The target is Auto-transporter adhesin head GIN domain-containing protein.

Target sequence: MESEMKRQFRGAAFAAAPFLIGSAAHAQWSTPYSAPRNAVVDATGANKLEVEAAAGSLRVEGKPGLRQVQVTGTARSSSQQILNRIKLIAERRGDVVFIKADMPDQDWRLDGDNYSAALDLVIEVPQGINADVADGSGDTKIMNVGSLDATDSRLRMSVAM

Starting minibinder sequence: SEAIRLLEEALEGYKEAAEEAIEELEELLEEIIELIEEAGEEGILSEKEVKRAIKKAEFFIQAEIDNVENQRNDFTASVQNAISALQ

Here is the predicted structure of the unmutated complex.
């Protein structure tokens, strides 16, 4: 088990072959690469959710009976290397649950390639939590939270109590 | 329970394997940079070519490190969900 897992990781480390980029040349203008980005964060005693979103859809849904924040994410990108750089940060910070879509910086582009990267998030939270949402640039839908503060979002937000 | 204990042990083993893979990737990057710098000293690469090659190596290796971290994090969430389902 452990040796096979190490071999799996080492195989991925050496799979930085340029032909994957070349094979995806048609995909430069779409997001054919995808992978899950999931997390579970204890929310017992938390009173605030902070979300730093990015490109991609965002759904925040308050649910009765939850004592944790459950994040179901789908990373999407134009290449495997870009996909690898899309990260979900999810952690408890005192009485705050912090969620961040950590996207690669566009200035790193290889060979002048255009790139596409998104992280679609569905975040289920304890009903009544206070939500702060920032930096979203996709469709955003927020339901059944205690309060909402939203900044730097570029698209329409739907809020339901 | 015995199933929960085994899942927790698998998670810890997975995290240890991920940490070791990251360390190996960091060592590989250092070796790659050293080779690129040697090529620059030998005149095979110009200073601009050295800088560009190092930047590319850093990007590719960091992308593989990020992949290991992403797989570890997703496995962690999967184990947490499995434990919850057994309780």
């Amino acid at each position: 088990m452990e040796s096979e897992m190490k071999r799996q990781f080492r195989g991925a480390a050496f799979a930085a072959a340029p032909f994957l980029i070349g094979s995806a040349a048609h995909a430069q203008w779409s997001t054919p690469y995808s992978a899950p980005r999931n997390a579970v964060v204890d929310a017992t005693g938390a009173n605030k959710l902070e979300v730093e979103a990015a490109a991609g859809s965002l759904r925040v849904e308050g649910k009765p009976g939850l004592r944790q924040v459950q994040v179901t994410g789908t990373a999407r990108s134009s290449s495997q290397q870009i996909l690898n750089r899309i990260k979900l940060i999810a952690e408890r910070r005192g009485d705050v649950v912090f969620i961040k879509a950590d996207m690669p910086d566009q200035d790193w582009r290889l060979d002048g390639d255009n790139y596409s990267a998104a992280l679609d998030l569905v975040i289920e939270v304890p009903q009544g939590i206070n939500a702060d949402v920032a930096d979203g640039s996709g469709d955003t839908k927020i339901m059944n939270v205690g309060s909402l503060d939203a900044t730097d979002s570029r698209l329409r937000m739907s809020v339901a109590m | 329970s015995e199933a929960i204990r085994l899942l927790e042990e698998a998670l810890e083993g997975y995290k240890e394997a991920a940490e070791e893979a990251i360390e190996e990737l960091e060592e590989l990057l250092e070796e790659i940079i050293e080779l690129i710098e040697e090529a620059g000293e030998e005149g095979i690469l110009s200073e601009k070519e050295v800088k560009r090659a190092i930047k590319k190596a850093e990007f590719f290796i960091q992308a593989e490190i990020d992949n290991v971290e992403n797989q570890r994090n997703d496995f962690t969430a999967s184990v947490q969900n499995a434990i919850s389902a057994l309780q």

All structures and binding outcomes here are computed predictions, so experiments might show something different.

How is binding affected when binder Phe59 goes to Tyr and Asn81 to Arg? Both sit on the binder's second helix, where Phe59 rests against target Gln81, Trp108 and Leu110, and Asn81 grazes target Val40.

Predicted binding is about the same, so the starting design remains the reference, the best design so far and the base for the next edit. In a shifted pose, Arg81 meets target Val40 and hydrogen-bonds to Thr72 and the Val71 backbone. Tyr59 keeps only Trp108, and binder Phe60 loses target Leu110, so gains and losses may cancel.

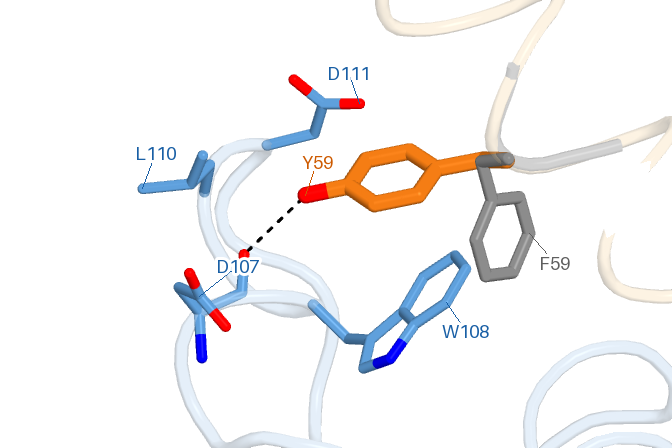
Phe59 to Tyr near target Asp107, Trp108, Leu110 and Asp111, with the old binder laid onto the new pose, the old side chain gray, the new one orange and target residues blue. Each close-up shows one of several predicted models, with close polar atoms joined by dashes; a bond that most other predictions lack is treated as absent in the text.

Does Ala63 to Met strengthen modelled binding? This second-helix alanine nestles against target Gln81 and Arg85, and its backbone hydrogen-bonds to target Asn84.

No, predicted binding gets much weaker. The variant cannot be placed reliably on the target, perhaps because a site that fits a methyl group has no room for methionine.

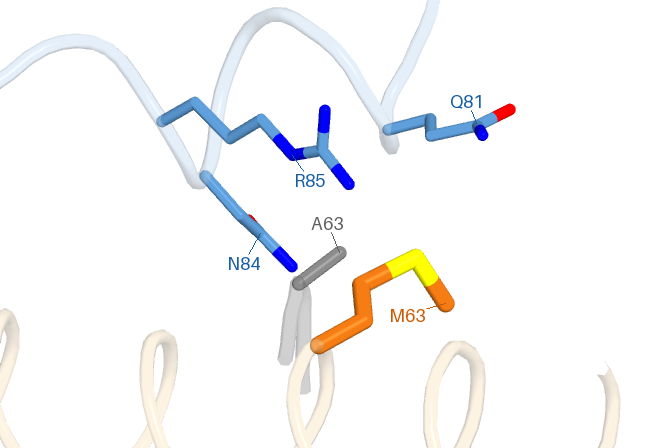
Ala63 to Met beside target Gln81, Asn84 and Arg85.

Does Asp66 to Gly compromise predicted binding? Asp66, one helical turn further along the binder, forms salt bridges with target Arg85 and Lys87.

Yes, modelled binding suffers, and no dependable pose emerges. Glycine removes the negative charge that pairs with those basic residues and tends to loosen a helix, and either could contribute.

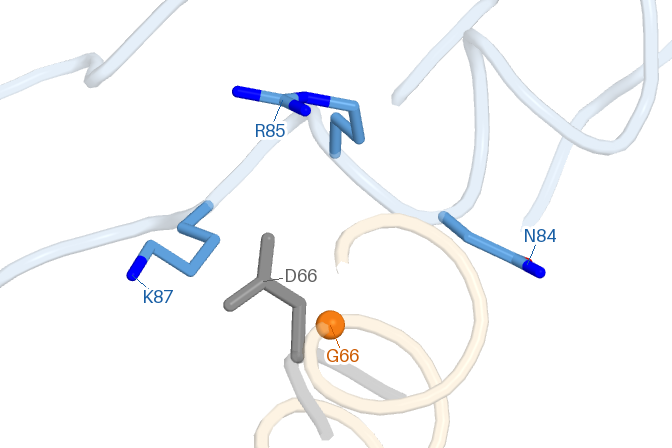
Asp66 to Gly beside target Asn84, Arg85 and Lys87.

Would a variant with Lys56 to Leu and Asn70 to Asp be preferred over the reference? On the second helix, Lys56 touches target Leu110 and pairs with Asp111. Asn70 lies against target Arg37 and hydrogen-bonds to the backbone of Asn84 and Ile86.

No, the reference is predicted to bind far better, and the variant's placement is uncertain. Leucine cannot form a salt bridge, and aspartate cannot donate hydrogen bonds as asparagine does, but this round cannot separate the two effects.

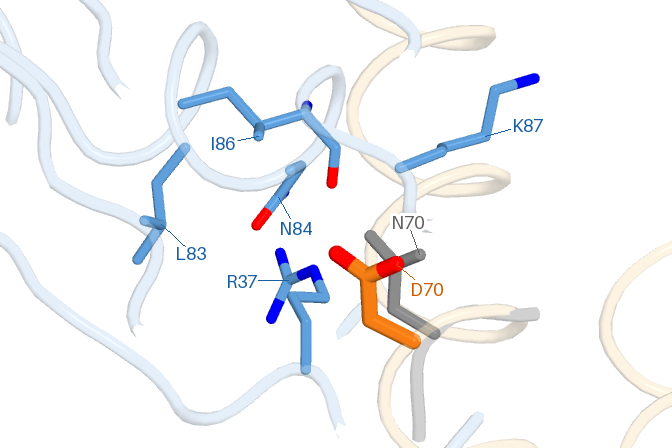
Asn70 to Asp, laid onto the earlier pose, near target Arg37, Asn84 and Ile86.

Would Glu64 to Phe together with Asp66 to Gly be a gain or a loss? Second-helix Glu64 only brushes target Ala12, Ala16 and Asn84, while Asp66 pairs with target Arg85 and Lys87.

It is a large predicted loss, with no trustworthy pose. The glycine edit alone costs less, which suggests that the bulky phenylalanine adds harm, at least in this combination.

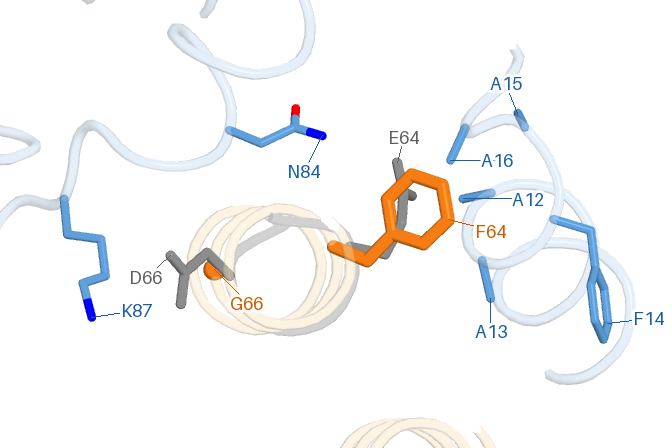
Glu64 to Phe and Asp66 to Gly, laid onto the earlier pose, near target Ala12, Ala16, Asn84 and Lys87.

Would Tyr14 to Trp be expected to raise or lower binding? Tyr14, on the binder's first helix, leans on target Met5 and Phe9.

Neither, as computed binding hardly moves. Trp14 only skims Phe9, binder Ala21 and Gln71 lose contact with that ring, and binder Leu25 trades target Ala13 for Phe14. The exact packing here seems to be negotiable.

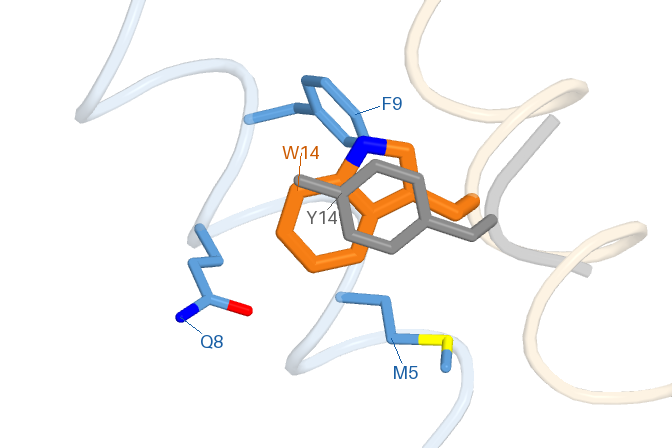
Tyr14 to Trp beside target Met5, Gln8 and Phe9.

What effect does Asn73 to Glu have? This second-helix asparagine makes only glancing contact with target Asn38 and Leu88.

The effect is unfavorable, with predicted binding falling. Glu73 still grazes Asn38 but no longer Leu88, a small change that does not readily explain the result.

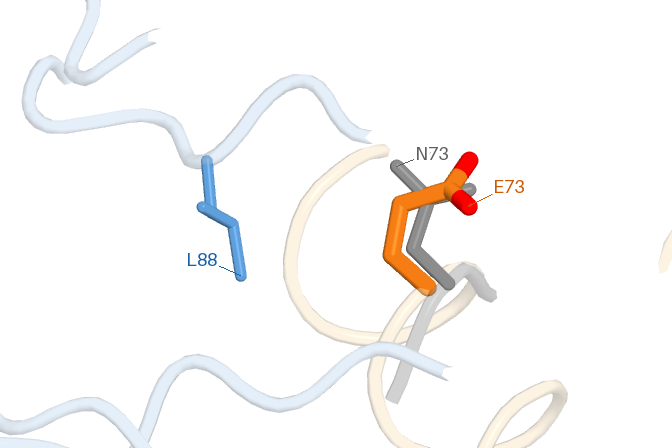
Asn73 to Glu beside target Leu88.

Does Ala63 to Ile strengthen predicted binding? This is again the binder alanine tucked against target Gln81, Asn84 and Arg85.

No, modelled binding is far weaker, and the binder finds no convincing pose. Both flexible methionine and branched isoleucine fare badly, which points to size as the likely problem.

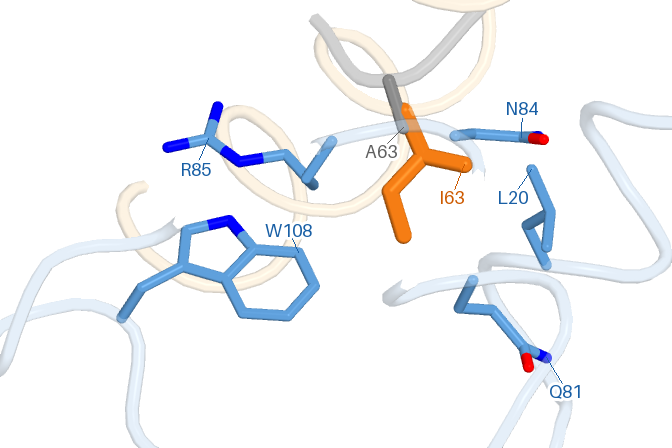
Ala63 to Ile among target Leu20, Gln81, Asn84, Arg85 and Trp108.

Does Glu31 to Arg compromise computed binding? Glu31 lies on the first helix and has no consistent contact with the target.

No, it is a predicted improvement, and this variant becomes the reference. Arg31 has no lasting target contact either. The pose shifts, relieving a like-charge approach between binder Glu16 and target Glu2, but also parting binder Tyr14 from target Met5 and breaking the salt bridge from binder Glu20 to target Lys6. The contacts offer no clear explanation, though the change in overall charge might matter.

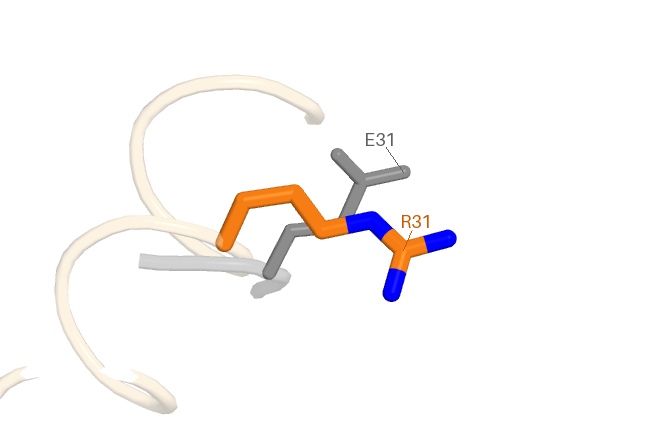
Glu31 to Arg, with no target residue close enough to draw.

Would adding Gln80 to Lys and Asn81 to Leu be preferred for engaging the target? Near the end of the second helix, Gln80 rests on target Val40, while Asn81 lightly touches target Val40, Gln68 and Gln70.

Yes, the variant is predicted to bind better, and both edits join Arg31 in the reference. Lys80 stays against Val40 and hydrogen-bonds to its backbone, while Leu81 settles onto Val40 and Gln70. As the pose adjusts, binder Asp74 gains a hydrogen bond to target Asn38. Better nonpolar cover for the valine and the added hydrogen bonds may both help, but neither edit can be credited alone.

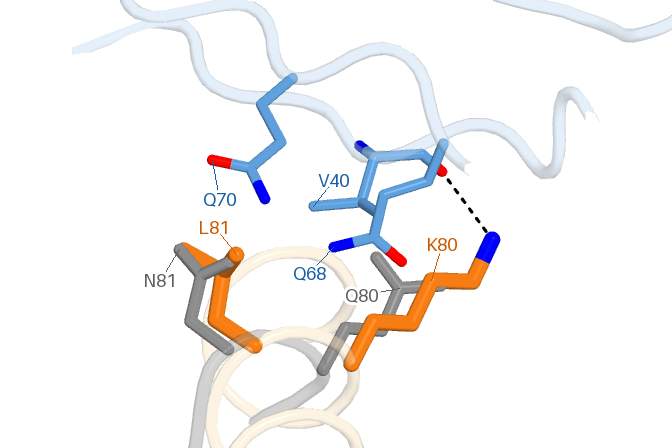
Gln80 to Lys and Asn81 to Leu beside target Val40, Gln68 and Gln70.

Would Asp74 to Asn be a gain or a loss? This second-helix aspartate touches target Pro36 and Asn38, hydrogen-bonding to both the backbone and side chain of the latter.

It is a computed gain, and Asn74 is carried forward. It hydrogen-bonds to the backbone of both Pro36 and Asn38, and the shifted pose brings binder Arg52 against target Leu110. An amide can donate a hydrogen bond to a backbone carbonyl, which a carboxylate cannot, and that probably suits this target strand.

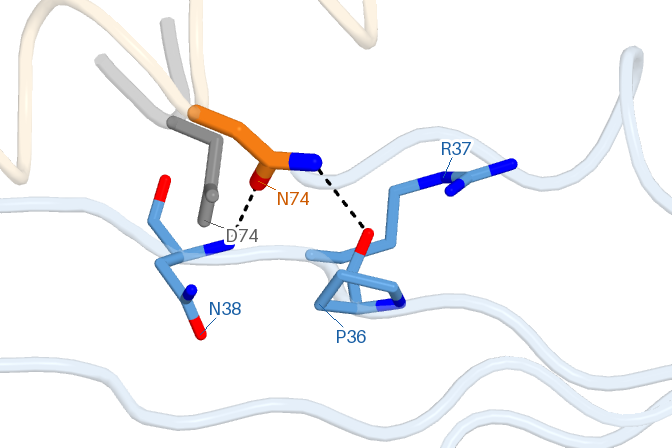
Asp74 to Asn beside target Pro36, Arg37 and Asn38.

Would Tyr14 to Phe with Glu16 to Arg be expected to raise or lower binding? In the current reference, these first-helix residues are back near their earlier partners, Tyr14 against target Met5 and Phe9, and Glu16 close to the like-charged target Glu2.

Neither, since predicted binding is about level, and the reference stands. Neither new residue holds a steady target contact. Binder Phe60 gains target Leu20, while binder Arg52 loses target Leu110. Relief from repulsion may offset lost packing, or both may matter little.

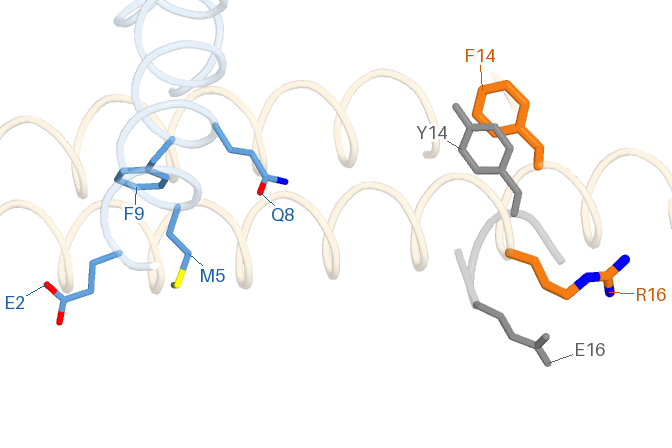
Tyr14 to Phe and Glu16 to Arg near target Glu2, Met5, Gln8 and Phe9.

How does Glu20 to Asp affect binding? Glu20 reaches from the first helix to form a salt bridge with target Lys6.

The predicted effect is neutral, and the edit is not kept. Asp20 makes the same bridge, presumably because the flexible lysine can accommodate a shorter partner.

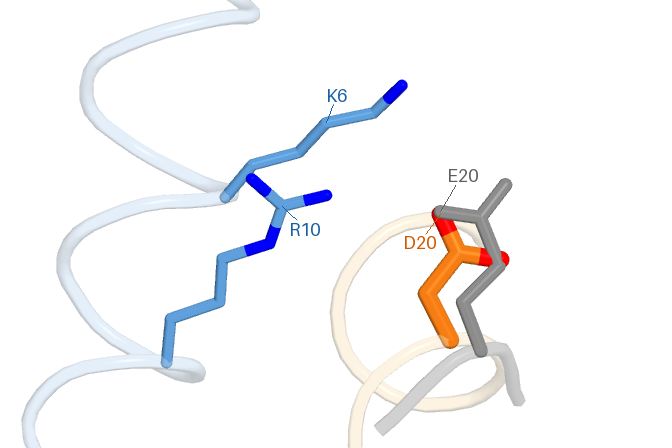
Glu20 to Asp near target Lys6 and Arg10.

Does Asp66 to Met strengthen predicted binding? In the reference, binder Asp66 still bridges target Arg85 and Lys87.

No, computed binding gets weaker. Met66 lies against Arg85 but forms no salt bridges. The pose moves, giving binder Phe59 a backbone hydrogen bond to target Arg85 while drawing binder Tyr14, Ala18 and Ala21 off target Phe9. Since methionine suits a helix, lost charge is the likeliest cause shared with glycine.

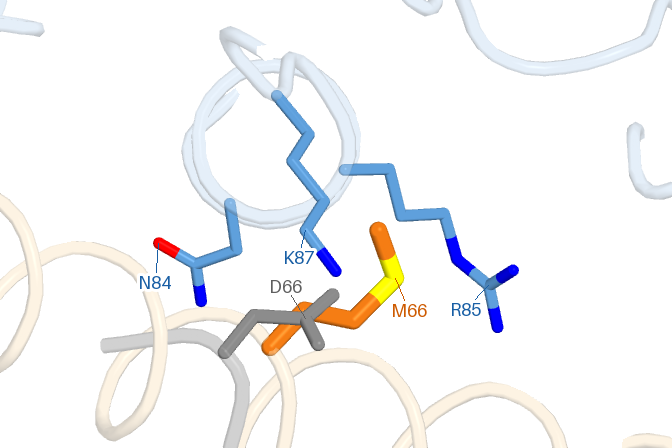
Asp66 to Met beside target Asn84, Arg85 and Lys87.

Does Ala77 to Glu compromise modelled binding? This second-helix alanine sits against target strand residues Asn38 and Ala39.

Yes, predicted binding drops sharply, and no reliable pose is found. Helix and strand probably approach too closely here to admit a longer, charged side chain.

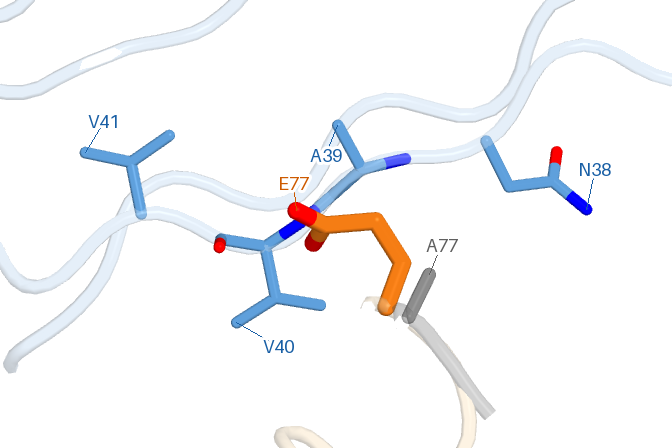
Ala77 to Glu, laid onto the earlier pose, near target Asn38, Ala39, Val40 and Val41.

Would Tyr14 to Gln with Asp66 to Glu be preferred over the reference? Binder Tyr14 contacts target Met5 and Phe9, and binder Asp66 pairs with target Arg85 and Lys87.

No, the reference is modelled to bind far better, and the variant has no settled placement. Glutamate keeps the charge but may reach too far, while glutamine removes an aromatic ring. Either edit, or both, could be responsible.

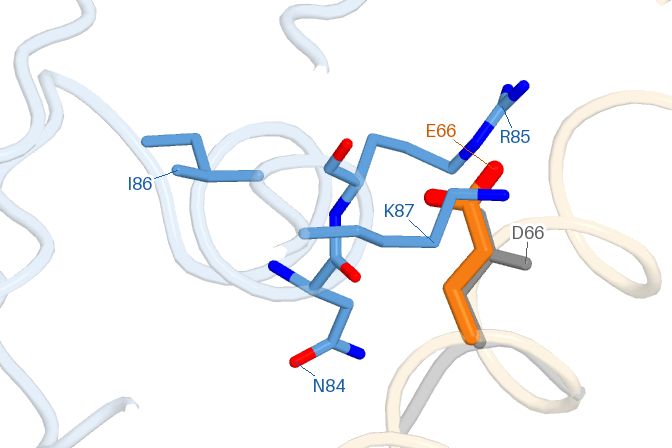
Asp66 to Glu, laid onto the earlier pose, near target Asn84, Arg85, Ile86 and Lys87.

The best design overall carries Glu31 to Arg, Asp74 to Asn, Gln80 to Lys and Asn81 to Leu. It is predicted to bind far better than the start, with a confidently modelled interface.

Final sequence: SEAIRLLEEALEGYKEAAEEAIEELEELLERIIELIEEAGEEGILSEKEVKRAIKKAEFFIQAEIDNVENQRNNFTASVKLAISALQ

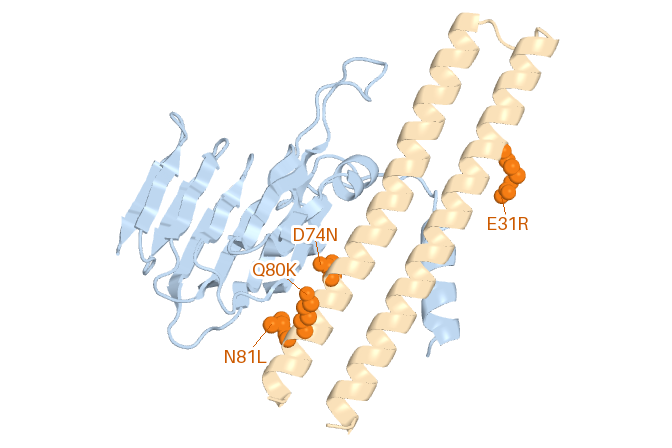
The final complex, with the target pale blue, the binder pale orange and side chains that differ from the start as orange spheres.

For this target, the predictions favor a binder whose second helix carries most of the interface. They favor small alanines at binder positions 63 and 77, aspartate at 66 to meet target Arg85 and Lys87, and asparagines at 70 and 74 to hydrogen-bond with the target backbone, though 70 is never tested alone. Lysine at 80 and leucine at 81 are favored as a pair around target Val40, and arginine at 31 helps without steady contact.

The first helix covers target Phe9 and offers acidic partners to target Lys6 and Arg10. It appears more forgiving, accepting either acid at binder position 20 and other aromatic rings at 14. The edits to avoid are larger side chains at 63, an uncharged residue at 66, and glutamate at 73 or 77, with phenylalanine at 64 also suspect.